How does a small protein get a grip on a surface whose nonpolar patches are made of short side chains and bordered by charges? Alanine, valine and proline offer little to hold, while the arginines, lysines and glutamates nearby are costly to take out of water. That is the problem at this site on a carboxymuconolactone decarboxylase-like domain-containing protein from Alphaproteobacteria. Every structure and binding outcome we discuss is a computed prediction, and none is an experimental measurement.

Here is the target: MTSEALHTDTYARGKALSEQVNPGMEEALQARYDALVPGLSRTIVDVAYGQFYTRGTVDEKTRLLATVAALAALGGQTRPQLKVNVASARAVGATREEISEIIFQMALYGGLPSMINALNAAIEVFEAEEAADG

And here is our starting minibinder, 77 residues long: YSERFRYLLANYDPNSPEHRALAREFRRQKGLKLLEMAAENGDDEEAEYWLMMKAGDPDVEAAYERGLRKRRRRARR

In silico complex, binder last:
Amino acid sequence: MTSEALHTDTYARGKALSEQVNPGMEEALQARYDALVPGLSRTIVDVAYGQFYTRGTVDEKTRLLATVAALAALGGQTRPQLKVNVASARAVGATREEISEIIFQMALYGGLPSMINALNAAIEVFEAEEAADG
Amino acid sequence: YSERFRYLLANYDPNSPEHRALAREFRRQKGLKLLEMAAENGDDEEAEYWLMMKAGDPDVEAAYERGLRKRRRRARR
Repeated sequence: MTSEALHTDTYARGKALSEQVNPGMEEALQARYDALVPGLSRTIVDVAYGQFYTRGTVDEKTRLLATVAALAALGGQTRPQLKVNVASARAVGATREEISEIIFQMALYGGLPSMINALNAAIEVFEAEEAADG
Repeated sequence: YSERFRYLLANYDPNSPEHRALAREFRRQKGLKLLEMAAENGDDEEAEYWLMMKAGDPDVEAAYERGLRKRRRRARR
């Protein structure tokens, strides 16, 4: 994708992706945060979704696994976000074994407690899969 | 797992509208389950996060209430 194309229609592209993966997210963020931080919800859709996640150089599975690695190494400060990305990676074909191995290796960068917290968050996602089937 | 989820895990094609629709639904269902589990476990901050992020989902309140019911049943023991 050309440099110009990467910066064209970024909100529309971001909205299409965010509605695909988490319908209603912009409206939820707007309702909770935009009065305090004007433009927060639109910026997340436009920038994160429309300019970062939709670049296309890396396939979706690889991008999601990289995100899981980064969040695990940050120390699990945002467990719900880690769980969202683990669940998203699962939905596009990442195995439990691939996710667990990646998280395990992040101990080298974020420490053993951070890795254990992240692995426990991933286990909760795997348990949610079992409960949804059962 | 359902057959469709196992199929998607093995065969995901990002250019397939059908695969994208299946992936979207699986992401949605897992999110609802994570809310239910957070409510069941008493993880109030996490449950509040999911309630906010899923406010537009028609099944969000049911998922939350299921978690609360499971928590209450455990507390009676």

We compare each variant with the baseline, meaning the best design up to that point.

## Variant 1: W50F

We begin in the binder's third helix with W50F, and the variant is predicted to bind more tightly. Tryptophan rests against the target's Pro80 and Val84, and phenylalanine keeps both partners. Elsewhere, binder Glu48 gains a salt bridge to target Arg32, although some hydrogen bonds are lost. Perhaps the smaller ring lets the helix settle differently. Phe50 joins the baseline.

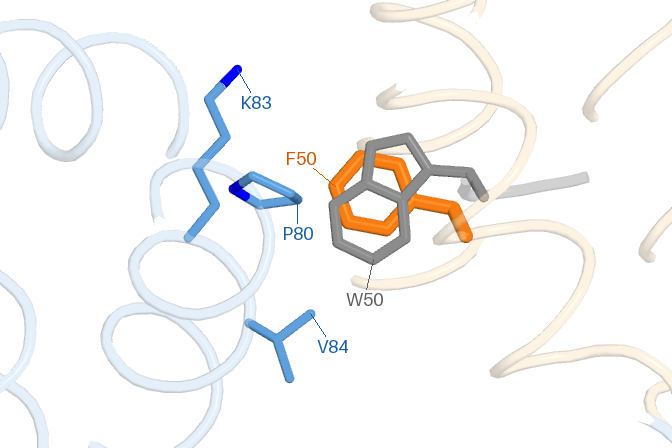
W50F beside target Pro80, Lys83 and Val84, with the old side chain in gray, the new one in orange and target residues in blue. The close-ups each come from a single predicted structure, whose polar contacts are dashed; the description keeps to bonds found in a majority of the models.

## Variant 2: M52K

With M52K, two residues along, the design is predicted to bind far more weakly. Methionine lies against the target's Ala28, Leu29 and Tyr33, whereas the lysine variant cannot be placed reliably on the target at all. A likely reason is the cost of bringing a charge into a nonpolar contact. We keep methionine.

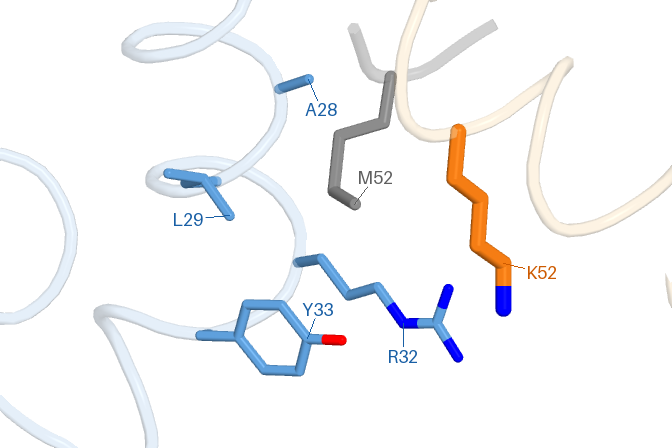
M52K with target Ala28, Leu29, Arg32 and Tyr33.

## Variant 3: R6N and E48W

Now pair R6N in the first helix with E48W in the third. This variant is predicted to bind much more weakly. In the baseline, binder Arg6 only grazes target Asp133, while Glu48 pairs with target Arg32. The variant has no dependable bound arrangement, and this comparison cannot tell us which edit is responsible.

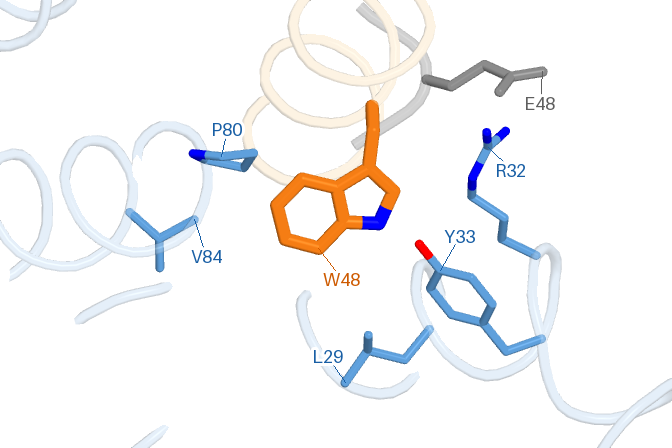
E48W with target residues including Leu29, Arg32 and Tyr33.

## Variant 4: R6F

The single edit R6F also gives a design predicted to bind far more weakly. Again, no convincing complex emerges. So position 6 matters on its own, although arginine's glancing contact with target Asp133 does not explain why. Arg6 stays.

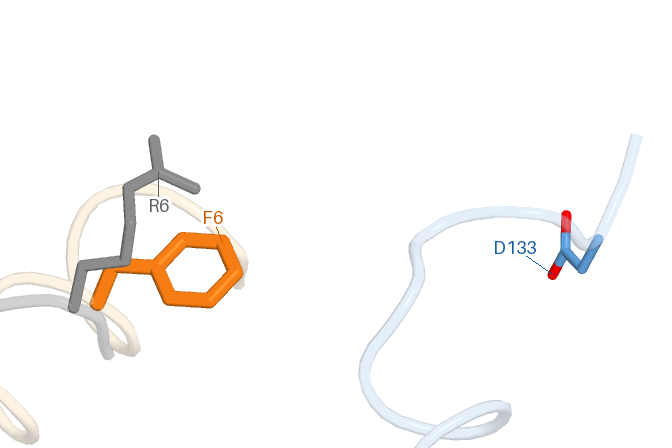
R6F near target Asp133.

## Variant 5: L34R

Turn to the second helix, where L34R leaves the binder predicted to bind much more weakly. Leucine sits against the target's Lys83 and Val125. Arginine would plausibly put a positive charge beside that lysine while spoiling a nonpolar contact. We infer this from the baseline, since the variant's placement is uncertain.

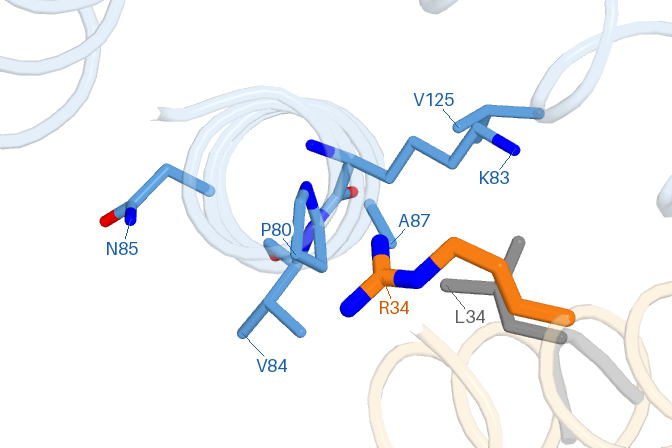
L34R laid onto the earlier design's pose, near target Lys83, Val84, Ala87 and Val125.

## Variant 6: R6K and Y49L

Combine R6K with Y49L in the third helix, and the result is predicted to bind far more weakly. Binder Tyr49 covers target Pro80 and Gln81, and Arg6 brushes target Asp133; for their replacements we have no trustworthy geometry. Keeping the charge at position 6 does not preserve this complex, but losing the aromatic ring could also be the cause. The baseline still carries only W50F.

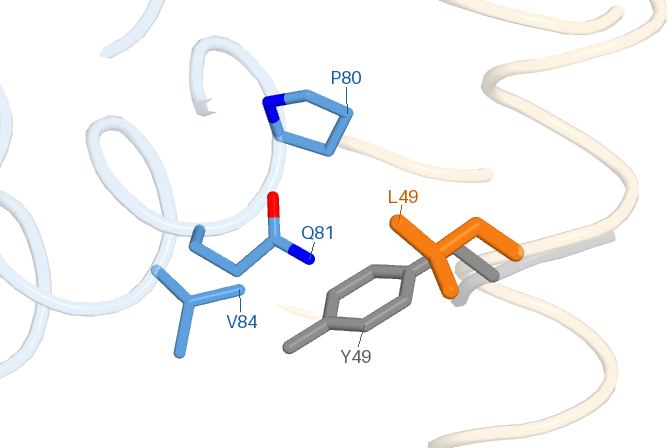
Y49L with target Pro80, Gln81 and Val84.

## Variant 7: Y1M and K30V

Next come Y1M at the binder's amino terminus and K30V in the second helix. Together they give a variant predicted to bind far more tightly. Tyrosine has no steady partner, but methionine lies along target Glu129 and Glu130, with a hydrogen bond from its backbone to that of Glu130. Binder Ser2 also gains hydrogen bonds to the target's tail, at Ala132 and Gly134.

Valine keeps lysine's packing against target Ala87 and Glu129 while giving up the salt bridge to Glu129. The new hold on the tail may outweigh that loss, or valine may simply suit the spot better. We cannot divide the credit, and both edits enter the baseline.

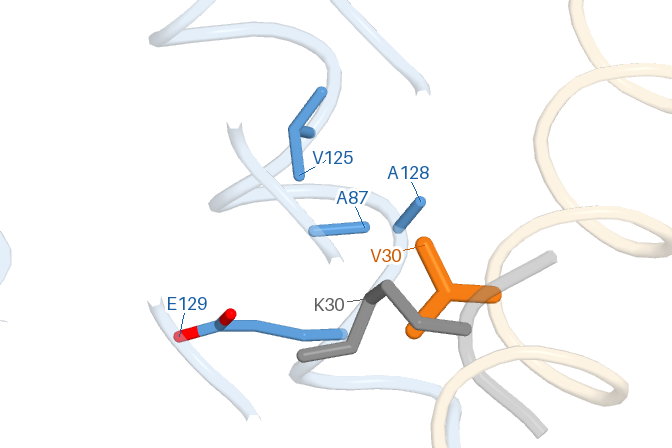
K30V with target Ala87, Val125, Ala128 and Glu129.

## Variant 8: R4K and E48A

With R4K in the first helix and E48A in the third, the design is predicted to bind about as tightly as the baseline. Lysine preserves arginine's hydrogen bond to the backbone of target Gly134. Alanine drops the salt bridge to target Arg32, while binder Lys54 gains a hydrogen bond to target Asn22. That bridge seems dispensable here, unless other changes compensate. Neither edit is kept.

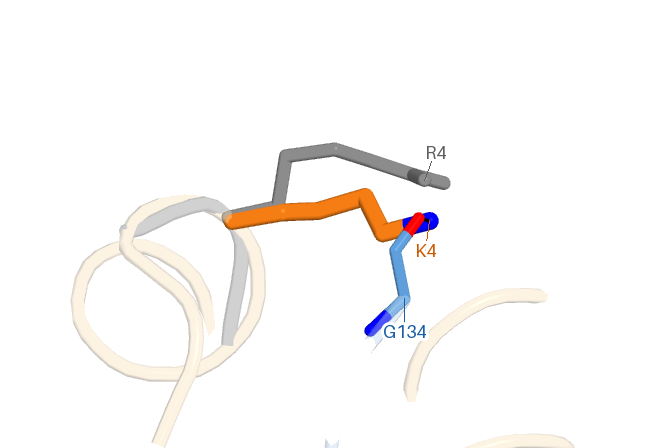
R4K beside target Gly134.

## Variant 9: R24E and M53K

The variant with R24E in the second helix and M53K in the third is predicted to bind more weakly. Glutamate still touches target Gln20 but lacks arginine's hydrogen bond to it. At position 53, methionine's contact with target Met25 gives way to lysine hydrogen bonding with target Asn22. A polar contact may be poor compensation for nonpolar packing, though either edit could account for the decline.

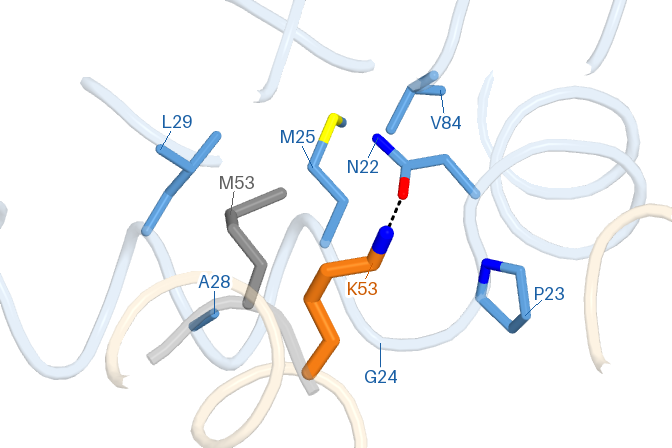
M53K with target residues including Asn22, Pro23 and Met25.

## Variant 10: M1K and E48W

Put M1K together with E48W, and the design is predicted to bind more weakly. Lysine leaves methionine's partners, target Glu129 and Glu130, for a backbone hydrogen bond with Gly134, and binder Ser2 loses its hydrogen bonds to the tail. Tryptophan trades the salt bridge for packing against target Arg32 and Tyr33. The disturbed terminus is a plausible cause, but this pair does not isolate it.

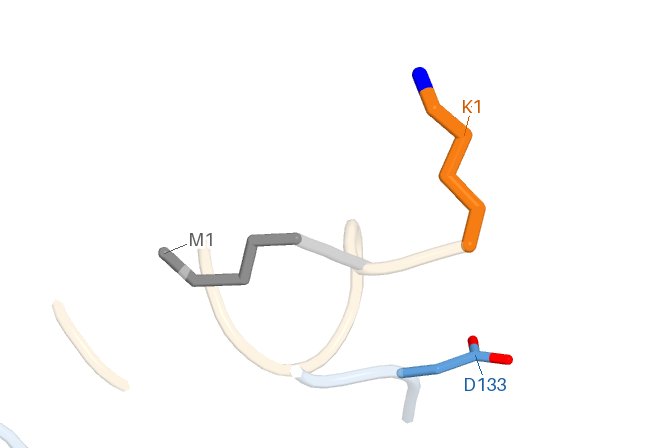
M1K near target Asp133, with the old binder laid onto the new pose.

## Variant 11: R27H and M37Y

Both R27H and M37Y fall in the second helix, and their combination is predicted to bind more weakly. Histidine retains arginine's hydrogen bond to target Ser88, but loses the salt bridge to Glu60 and the contacts with Val21 and Ala91. Tyrosine, like methionine, meets target Glu124 and Ala128, but misses Glu127. Rings may follow this surface less well than flexible chains do. We keep neither.

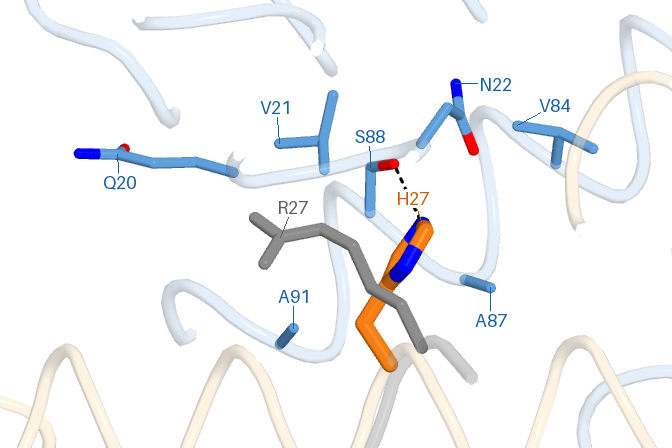
R27H with target residues including Val21, Ala87, Ser88 and Ala91.

## Variant 12: M1H and S2V

Back at the amino terminus, M1H and S2V produce a variant predicted to bind more weakly. Histidine finds no lasting contact in place of methionine's. Valine touches target Asp133, but serine's hydrogen bonds to Ala132 and Gly134 are gone, and binder Arg4 and Phe5 lose tail contacts too. Valine has no hydroxyl to offer, which may be part of why this network comes apart.

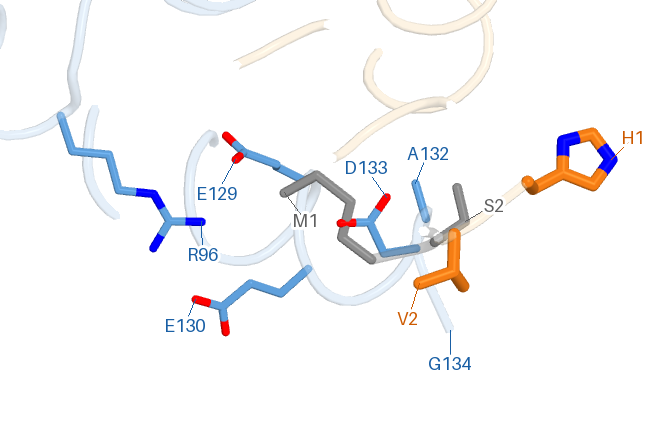
M1H and S2V with target residues including Glu129, Glu130, Ala132, Asp133 and Gly134.

## Variant 13: G31V and M52L

Now take G31V in the second helix and M52L in the third. This variant is predicted to bind more tightly. Where glycine makes no steady contact, valine reaches target Val84. Leucine keeps methionine's contact with target Arg32 and adds Ala28, staying nonpolar where lysine fares badly. Meanwhile, binder Arg27 exchanges its salt bridge with target Glu60 for hydrogen bonds to Asn22 and the Val21 backbone. Added nonpolar packing is a reasonable explanation for the pair's gain, and both edits go into the baseline.

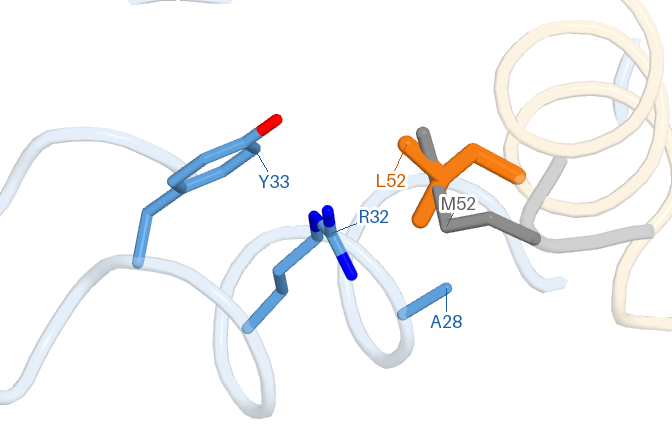
M52L with target Ala28, Arg32 and Tyr33.

## Variant 14: L9R and V31G

With L9R in the first helix and the reversal V31G, the design is predicted to bind more weakly. Leucine rests on target Arg90 and Ala91. Arginine forms salt bridges to target Glu129 and Asp133, but also brings its charge close to Arg90. Glycine gives up target Val84, and the binder's first two residues lose backbone hydrogen bonds. Whichever edit matters more, the new salt bridges apparently do not cover the losses.

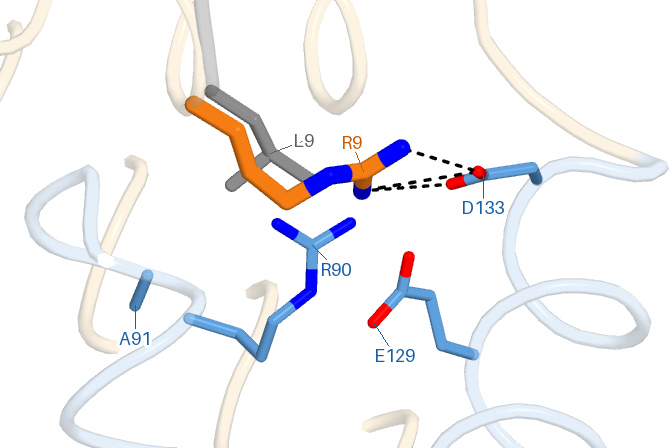
L9R with target Arg90, Ala91, Glu129 and Asp133.

## Variant 15: F26A

The variant carrying F26A alone, in the second helix, is predicted to bind more weakly. Phenylalanine spans the target's Arg90, Ala91, Glu129 and Ala132, while alanine scarcely reaches Ala91. Backbone hydrogen bonds at the binder's terminus also disappear. The ring probably ties two stretches of the target into one contact surface, and we retain it.

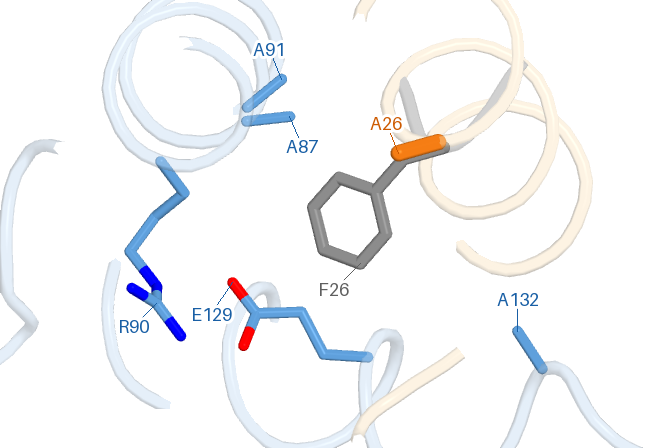
F26A with target Ala87, Arg90, Ala91, Glu129 and Ala132.

## Variant 16: Y7H and R24L

Y7H in the first helix and R24L in the second leave predicted binding essentially unchanged. Neither residue at position 7 engages the target steadily. Leucine keeps arginine's packing against target Gln20 and adds Val21, with no evident net benefit, so the baseline stands.

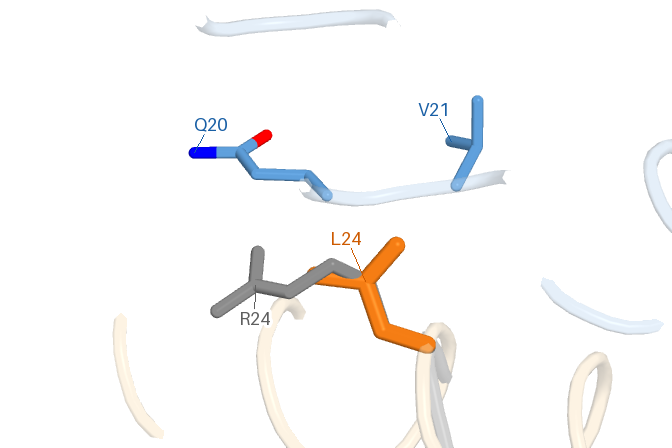
R24L beside target Gln20 and Val21.

## The overall picture

The best design is variant 13, which carries Y1M, K30V, G31V, W50F and M52L. It is predicted to bind far more tightly than the start, and its interface is modelled with confidence.

Here is its sequence: MSERFRYLLANYDPNSPEHRALAREFRRQVVLKLLEMAAENGDDEEAEYFLLMKAGDPDVEAAYERGLRKRRRRARR

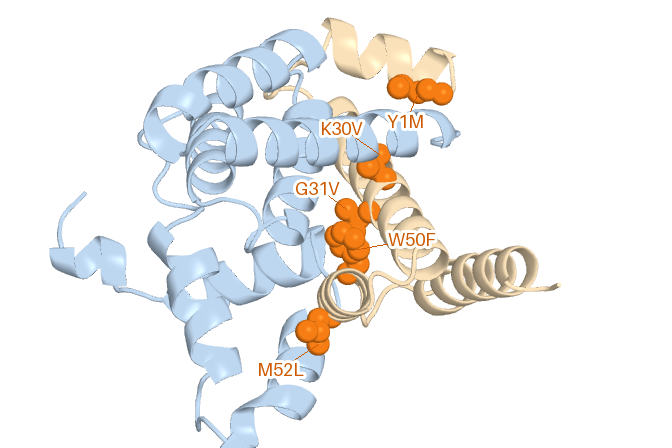
The whole final complex, with the target in pale blue, the binder in pale orange and side chains that differ from the start as orange spheres.

So what does this target want from a binder? The predictions favor nonpolar side chains across the middle of the interface. Single edits support Phe26 over target Arg90 and Ala91, Leu34 against Lys83 and Val125, phenylalanine rather than tryptophan at binder position 50, and a nonpolar residue at position 52 beside target Ala28. Paired edits suggest, less firmly, binder Leu9, Val30, Val31, Tyr49 and Met53.

Around that core, the predictions favor binder Met1 and Ser2 hydrogen bonding to the backbone of the target's tail, and Arg27 reaching polar partners near target Ser88, again on evidence from pairs. They also favor keeping binder Arg6, which pairs with target Glu130 in the final model. What they warn against is a positive charge at binder position 34 or 52, removing the ring at 26, and giving up packing or backbone hydrogen bonds in exchange for extra salt bridges.